The target is a phage tail assembly chaperone from Paracoccaceae, and the sequence used here may represent just one domain of the protein.

Target sequence: MLKIARNPEFTHDVTVRVPVDGGFADQKFKARFRVIPWAELNVFERDADEQTRMVWVGWDGIVDDADVPIPFSDSMRDTLISLPFVRMAVLNAYVDAVAGAKRGN

The binding site is made of helical surfaces and a loop. The target's Trp38 sits just ahead of the loop, which runs from Val43 to Asp47, includes the aromatic Phe44 and leads into Ala48 and Asp49. A helical stretch from Pro84 to Lys102 completes the site, mixing hydrophobic residues such as Met88, Leu91 and Val95 with charged ones such as Arg87 and Asp96.

The binder is a 65-residue minibinder with three helices. Its second helix lies across the site, while its first and third meet the target's loop.

Starting binder sequence: MTLEEIVEEFGRKALPYIKAKDEKGQALFAVKFGANVQDTPGLSPKEIRKKAKEKYEELLEEVNS

Folding the sequences together gives this model.
Amino acid sequence: MLKIARNPEFTHDVTVRVPVDGGFADQKFKARFRVIPWAELNVFERDADEQTRMVWVGWDGIVDDADVPIPFSDSMRDTLISLPFVRMAVLNAYVDAVAGAKRGN
Amino acid sequence: MTLEEIVEEFGRKALPYIKAKDEKGQALFAVKFGANVQDTPGLSPKEIRKKAKEKYEELLEEVNS
């Protein structure tokens, strides 16, 4: 009997280097990632926003200016992805997690 | 950084993965590279991806010839 599992999901820490007055502040949250087959990511035809949307499927620990947790939503994800420092941090964390400790990357 | 410089850097960094036939490593590299260059002022992300794909295919053919 063959069982076909759906794409695995996992949770991984993400550190975002946020621009602030006088420099940067490292801020952390937990991303929920979905493993996407390499052929499906189609890195030459999909931009980084689309790649991020495919792999980033939830979060915990993202808050607004009043420190109120922001629940996951597709529209809020798109807003966060529009910030290059967020998108880069999320994609880098995904790649590092899938590659297993940054081997040769 | 100009489009030509980005494409040449992409090729230089992709080549070890191509020589090693490391398709997973190549894909992971390409995701990180694309995220890094997508917001380059004055350049289209679509054009960057198009030229990077052309460079990748060129290097693949050179390695396999």
């Amino acid at each position: 009997m063959l069982k076909i599992a759906r794409n695995p999901e996992f949770t991984h820490d993400v550190t975002v280097r946020v621009p602030v007055d006088g420099g940067f502040a490292d801020q952390k949250f937990k991303a929920r990632f979905r493993v996407i087959p390499w052929a499906e990511l189609n890195v030459f035809e999909r931009d980084a926003d689309e790649q991020t949307r495919m792999v980033w499927v939830g979060w915990d620990g993202i808050v607004d200016d009043a420190d109120v947790p922001i629940p996951f939503s597709d529209s809020m994800r798109d807003t966060l992805i529009s910030l290059p420092f967020v998108r880069m941090a999320v994609l880098n964390a995904y790649v590092d997690a899938v590659a297993g400790a940054k081997r040769g990357n | 950084m100009t489009l030509e410089e980005i494409v040449e850097e992409f090729g230089r960094k992709a080549l070890p993965y191509i020589k090693a036939k490391d398709e997973k490593g190549q894909a992971l590299f390409a995701v990180k590279f694309g995220a890094n260059v997508q917001d380059t002022p004055g350049l289209s992300p679509k054009e960057i991806r198009k030229k990077a794909k052309e460079k990748y295919e060129e290097l693949l053919e050179e390695v396999n010839s």

All structures and binding outcomes here are computational predictions, not measurements. Each variant makes one substitution in the baseline, meaning the best design so far, and is compared with it.

## Variant 1: D39R

D39R scores below the baseline. The binder's Asp39 lies in the loop after helix 2, where it rests against the target's Pro84 and forms a salt bridge with Arg87. With arginine there, the prediction cannot place the binder reliably. A likely reason is that an attraction between opposite charges has become a repulsion between two positive ones.

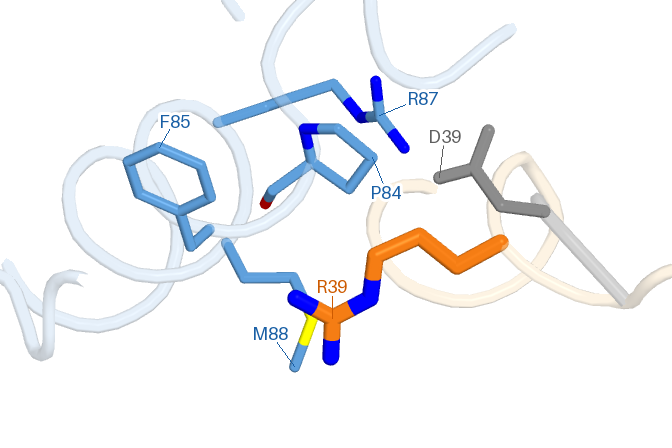
D39R laid onto the earlier design's pose near the target's Pro84, Phe85, Arg87 and Met88, with the old side chain in gray, the new one in orange and target residues in blue. Here and below, any dashes link polar atoms that lie close in one sampled model; a bond that most other predictions lack is treated as absent in the text.

## Variant 2: D39L

D39L also comes out behind in the prediction, and its binding position is uncertain. Leucine is close to aspartate in shape and could in principle pack against the target's Pro84, but it has no charge to offer Arg87. Since a neutral residue also does poorly, repulsion is probably not the whole story: the salt bridge itself seems to matter.

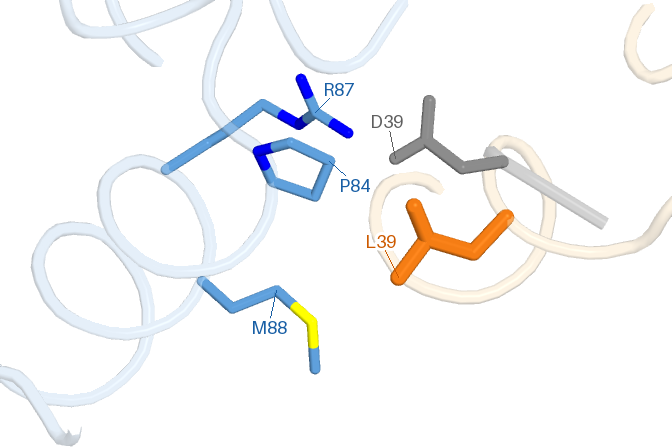
D39L beside the target's Pro84, Arg87 and Met88.

## Variant 3: K32M

With K32M, the design scores below the baseline. Lys32, on the binder's helix 2, lies along the target's Asn92 and Val95 and pairs its charged tip with Asp96. Methionine keeps a long, flexible chain but drops the charge, and no dependable arrangement of the complex emerges. This suggests that packing alone cannot replace the link to Asp96.

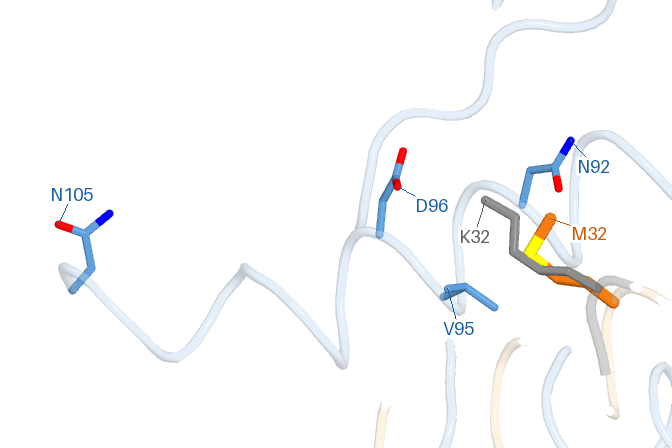
K32M with the target's Asn92, Val95, Asp96 and Asn105.

## Variant 4: A27K

A27K scores about level with the baseline. Ala27 on helix 2 packs against the target's Trp38, and lysine does the same, as its hydrocarbon stem allows. The binder's Lys24 also gains a hydrogen bond to the backbone of the target's Val98. There seems to be room for a longer side chain, but no clear reward, so alanine stays.

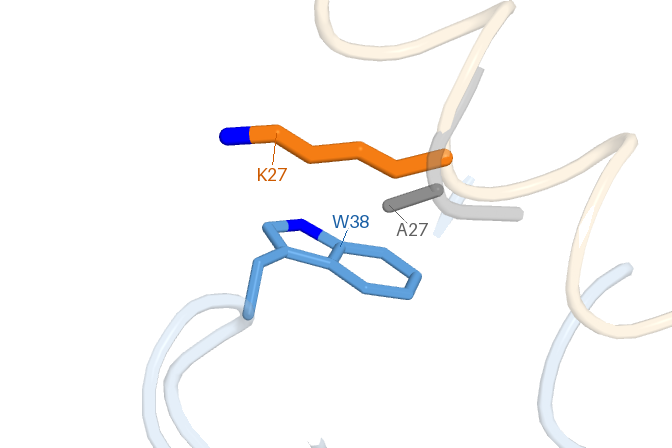
A27K next to the target's Trp38.

## Variant 5: Y17R

The prediction barely separates Y17R from the baseline. Tyr17, on helix 1, only grazes Gly104 and Asn105 at the end of the target chain, and arginine just brushes Asn105. Elsewhere, the binder's Val31 trades contact with Leu91 for Val43, Ala35 settles against Leu91, and Gln38 meets Arg87. These shifts bring no net gain, and position 17 looks peripheral.

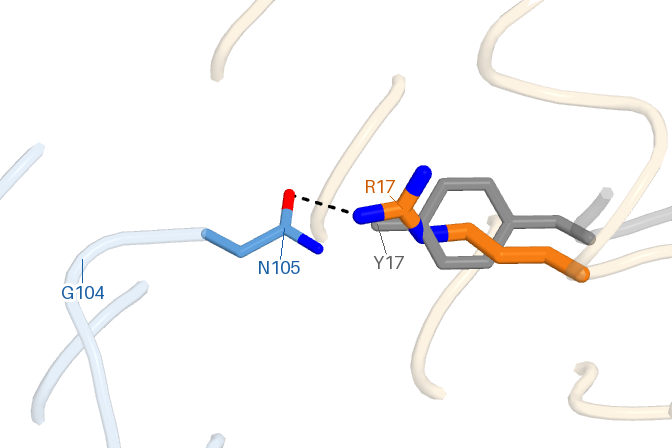
Y17R near the target's Gly104 and Asn105.

## Variant 6: R49P

R49P comes out roughly even with the baseline. Arg49, on helix 3, stretches over the target's Phe44, Arg46 and Asp47, whereas proline reaches only Phe44. Losing the outer contacts costs little, which suggests that Phe44 is the more important partner. Proline often disrupts helices, but it is probably tolerated here because it falls near the start of one.

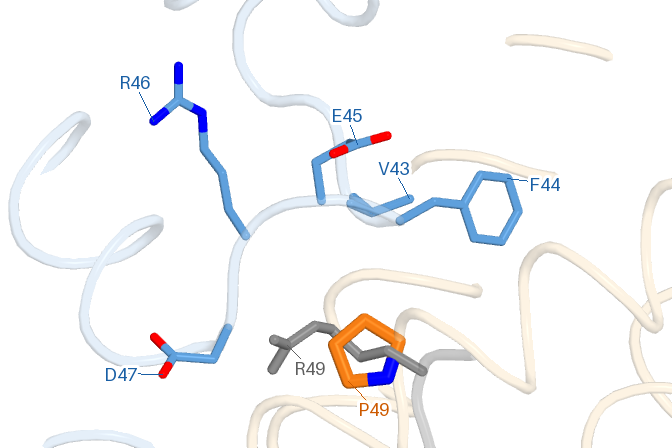
R49P against the target's loop from Val43 to Asp47.

## Variant 7: V31Y

V31Y falls behind in the prediction. Val31 sits in the middle of the binder's helix 2 and nestles against the target's Leu91 and Val95. With tyrosine in its place, the binder has no well-defined position on the target. The large ring may simply not fit where a compact, branched side chain does.

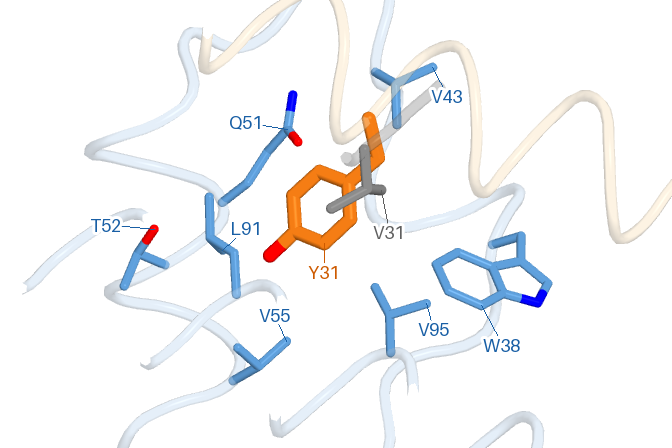
V31Y among the target's Trp38, Val43, Gln51, Leu91 and Val95.

## Variant 8: F10W

F10W scores much the same as the baseline. Phe10 on helix 1 packs against the target's Phe44, and tryptophan preserves that aromatic pairing. The binder's Leu28 picks up contact with Val98, while its Asp39 loses touch with Pro84. Either ring appears to serve, and the baseline keeps phenylalanine.

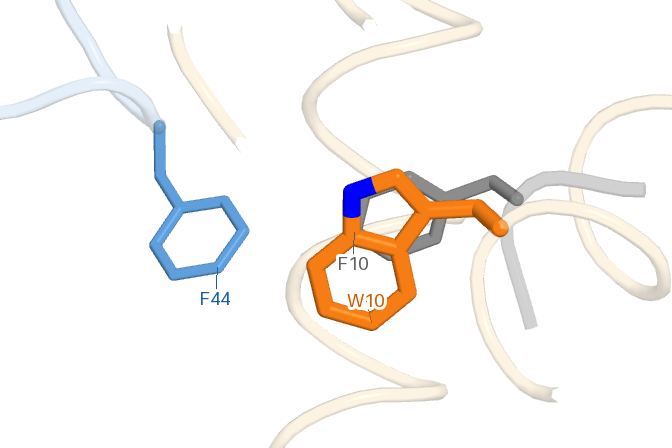
F10W beside the target's Phe44.

## Variant 9: K24E

K24E scores above the baseline. Both lysine and glutamate at this position, early in helix 2, pack against the target's Trp38. In the variant, the binder's Glu23 joins in on Trp38 and its Leu28 reaches Val98. The target's Lys102 is nearby, so replacing a positive charge with a negative one plausibly suits this end of the site. K24E becomes part of the baseline.

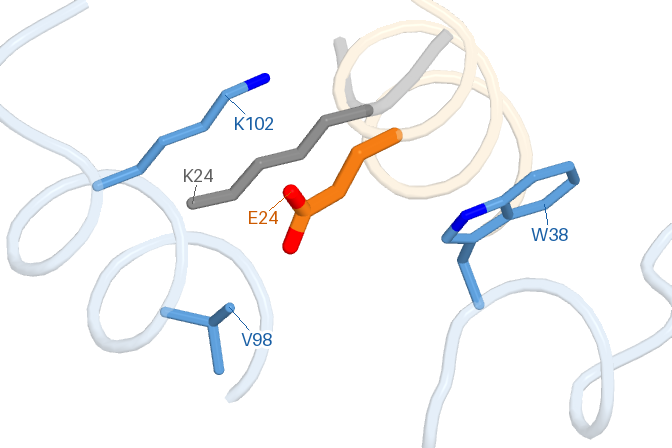
K24E with the target's Trp38, Val98 and Lys102.

## Variant 10: A52E

A52E scores far below the new baseline. Ala52 on helix 3 sits against the target's Phe44, and with glutamate there the prediction finds no convincing way to dock the binder. The substitution would press a carboxylate against a hydrophobic ring, close to the target's negatively charged Glu45. Both the loss of water around that charge and repulsion could contribute.

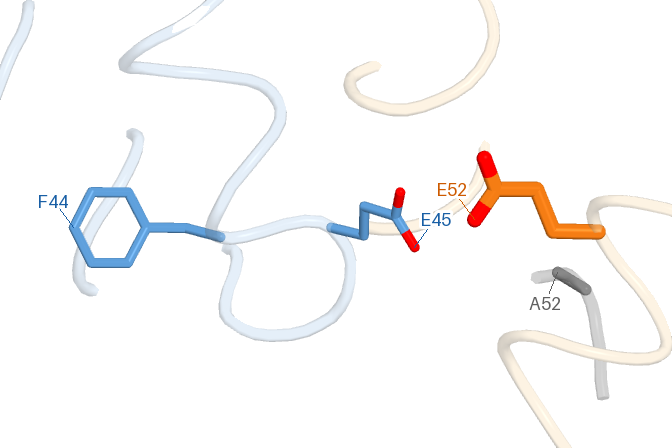
A52E near the target's Phe44 and Glu45.

## Variant 11: V31Q

V31Q comes out behind in the prediction. The valine's packing against the target's Leu91 and Val95 gives way to a complex whose geometry is uncertain. Glutamine is slimmer than tyrosine, but it still reaches farther than valine and brings an amide into hydrophobic surroundings. Excess length is a possible explanation for both results.

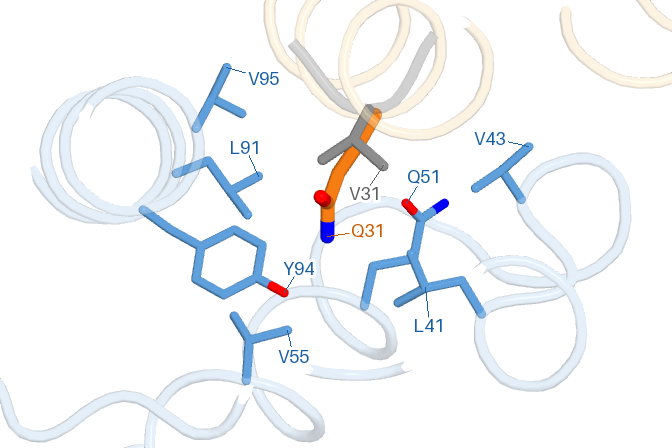
V31Q surrounded by the target's Leu41, Val43, Gln51, Leu91, Tyr94 and Val95.

## Variant 12: D22W

D22W lands far behind the baseline in the prediction. Asp22, in the loop before the binder's helix 2, forms a salt bridge with the target's Lys102 in the baseline. Tryptophan leaves the binder without a trustworthy placement. It removes the charge and adds a bulky ring to a short turn, and this variant cannot tell us which matters more.

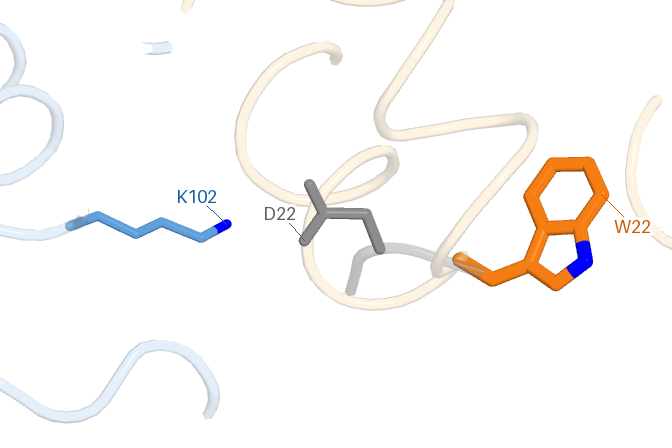
D22W laid onto the earlier design's pose, near the target's Lys102.

## Variant 13: D39A

The D39A variant scores below the baseline, with no clear binding arrangement. Alanine cuts away the carboxylate that pairs with the target's Arg87 and leaves less to rest on Pro84. It is too small for crowding to be a likely cause, which strengthens the case that aspartate contributes something useful.

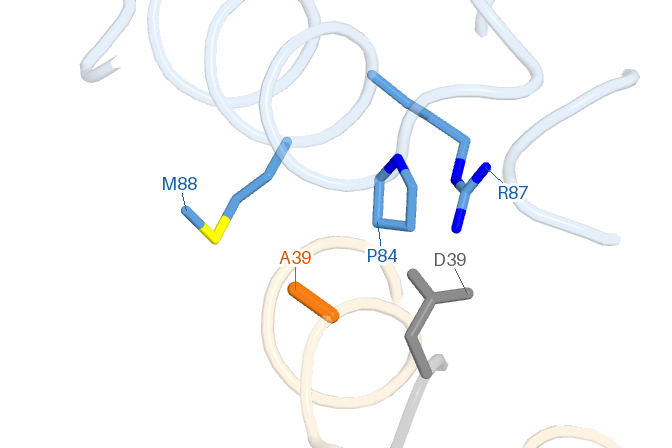
D39A beside the target's Pro84, Arg87 and Met88.

## Variant 14: V31T

V31T scores on a par with the baseline. Threonine has nearly the same branched shape as valine and keeps the packing against the target's Leu91 and Val95. The binder's Leu28 gains contact with Ala99, while its Glu23 lets go of Trp38. A hydroxyl is tolerated where tyrosine and glutamine are not, so size and shape seem to count for more than strict hydrophobicity. Valine is retained.

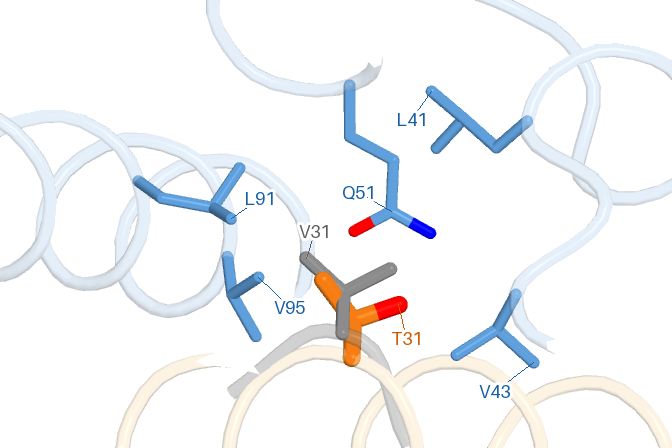
V31T among the target's Leu41, Val43, Gln51, Leu91 and Val95.

## Variant 15: D39I

D39I comes out behind in the prediction, and the binder's location again goes unresolved. Isoleucine offers hydrophobic surface for the target's Pro84 but cannot form the salt bridge with Arg87. Arginine, leucine, alanine and isoleucine differ widely in size and character, so their shared lack of a negative charge is the simplest explanation.

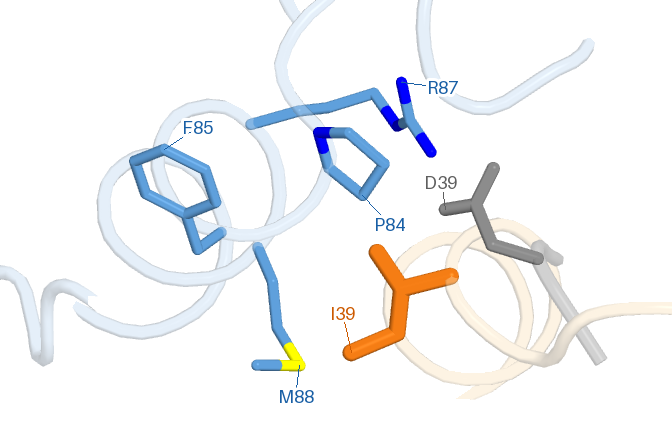
D39I laid onto the earlier design's pose, with the target's Pro84, Phe85, Arg87 and Met88.

## Variant 16: Q38F

With Q38F, the design comes out about even with the baseline. Gln38, at the end of helix 2, packs on the target's Ala48 and hydrogen bonds to its backbone and to Asp49. Phenylalanine gives up those bonds but spreads across Asp47, Ala48, Asp49 and Arg87. The binder's Arg49 also gains a salt bridge with Asp47, and its Leu28 touches Ala99. The gains and losses appear to cancel, and glutamine stays.

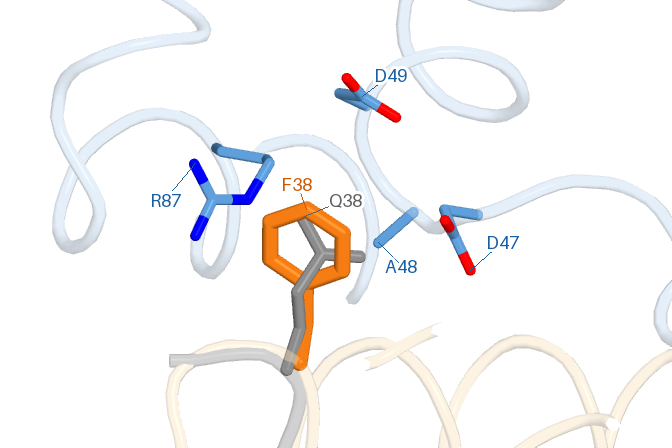
Q38F against the target's Asp47, Ala48, Asp49 and Arg87.

## Variant 17: A52L

A52L comes out ahead in the prediction. Like alanine, leucine packs against the target's Phe44, but it has more hydrophobic surface to lay on the ring. That may outweigh the loss of a hydrogen bond from the binder's Arg49 to the Phe44 backbone. It also suggests that glutamate's problem here was charge rather than size. A52L joins K24E in the baseline.

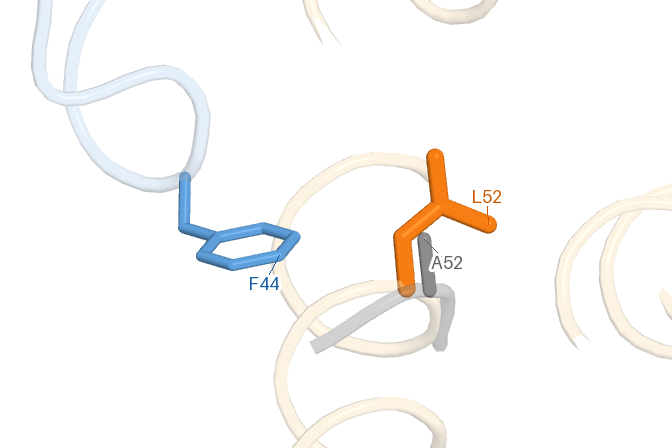
A52L beside the target's Phe44.

## Variant 18: A35N

A35N scores far above the baseline. Ala35, on helix 2, makes only glancing contact with the target's Ala48, Met88 and Leu91. Asparagine packs against all of them and hydrogen bonds to Arg87, Asn92 and the backbone of Met88, while its own backbone also bonds to Arg87. Nearby, the binder's Asn36 gains a hydrogen bond to Asn92 and its Gln38 packs on Arg87.

The likely explanation is that asparagine fills an underused space and finds partners for its amide, which can both donate and accept hydrogen bonds. The substitution is kept.

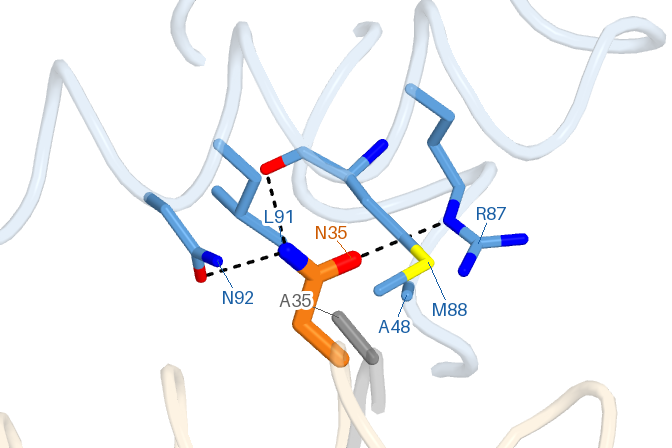
A35N with the target's Ala48, Arg87, Met88, Leu91 and Asn92.

## The resulting design

The best design combines K24E, A52L and A35N. It scores far above the starting binder, and its interface is predicted with confidence. In this complex, the binder's Glu24 also forms a hydrogen bond with the target's Trp38 and a salt bridge with Lys102, in keeping with the charge explanation for K24E.

Final binder sequence: MTLEEIVEEFGRKALPYIKAKDEEGQALFAVKFGNNVQDTPGLSPKEIRKKLKEKYEELLEEVNS

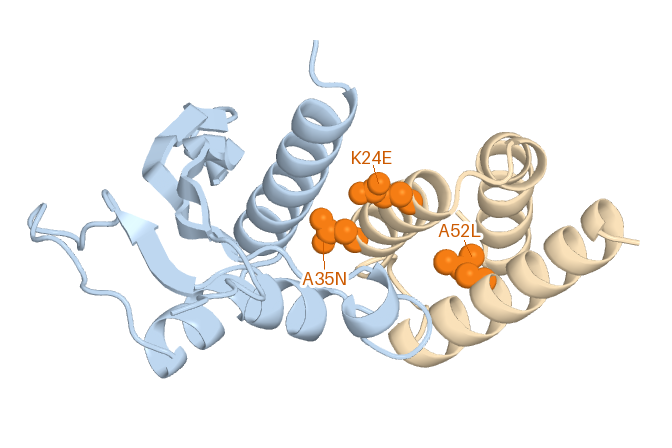
The whole final complex, with the target in pale blue, the binder in pale orange and the side chains that differ from the start as orange spheres.

## What this target wants from a binder

The predictions favor a central helix that fits closely against the target's Trp38, Leu91 and Val95, using the binder's Ala27, Leu28 and Val31. Position 31 does best with a small, branched side chain such as valine or threonine, and the longer tyrosine and glutamine are best avoided. One turn along, asparagine at position 35 brings a large predicted gain, combining packing with hydrogen bonds to the target's Arg87, Met88 and Asn92.

Around that core, the predictions favor complementary charges: aspartate at binder position 39 for the target's Arg87, lysine at 32 for Asp96, and glutamate at 24 for Lys102. Every replacement tried for Asp39 or Lys32 scores lower. The binder's Asp22 is also worth keeping, though the evidence is only its replacement by tryptophan.

The target's Phe44 appears to want hydrophobic company, with an aromatic ring at binder position 10 and leucine at 52, supported by Tyr56. Glutamate at 52 is strongly disfavored. Binder positions 17, 27, 38 and 49 each accept a very different side chain with little predicted change, making them the likeliest places to have freedom of choice.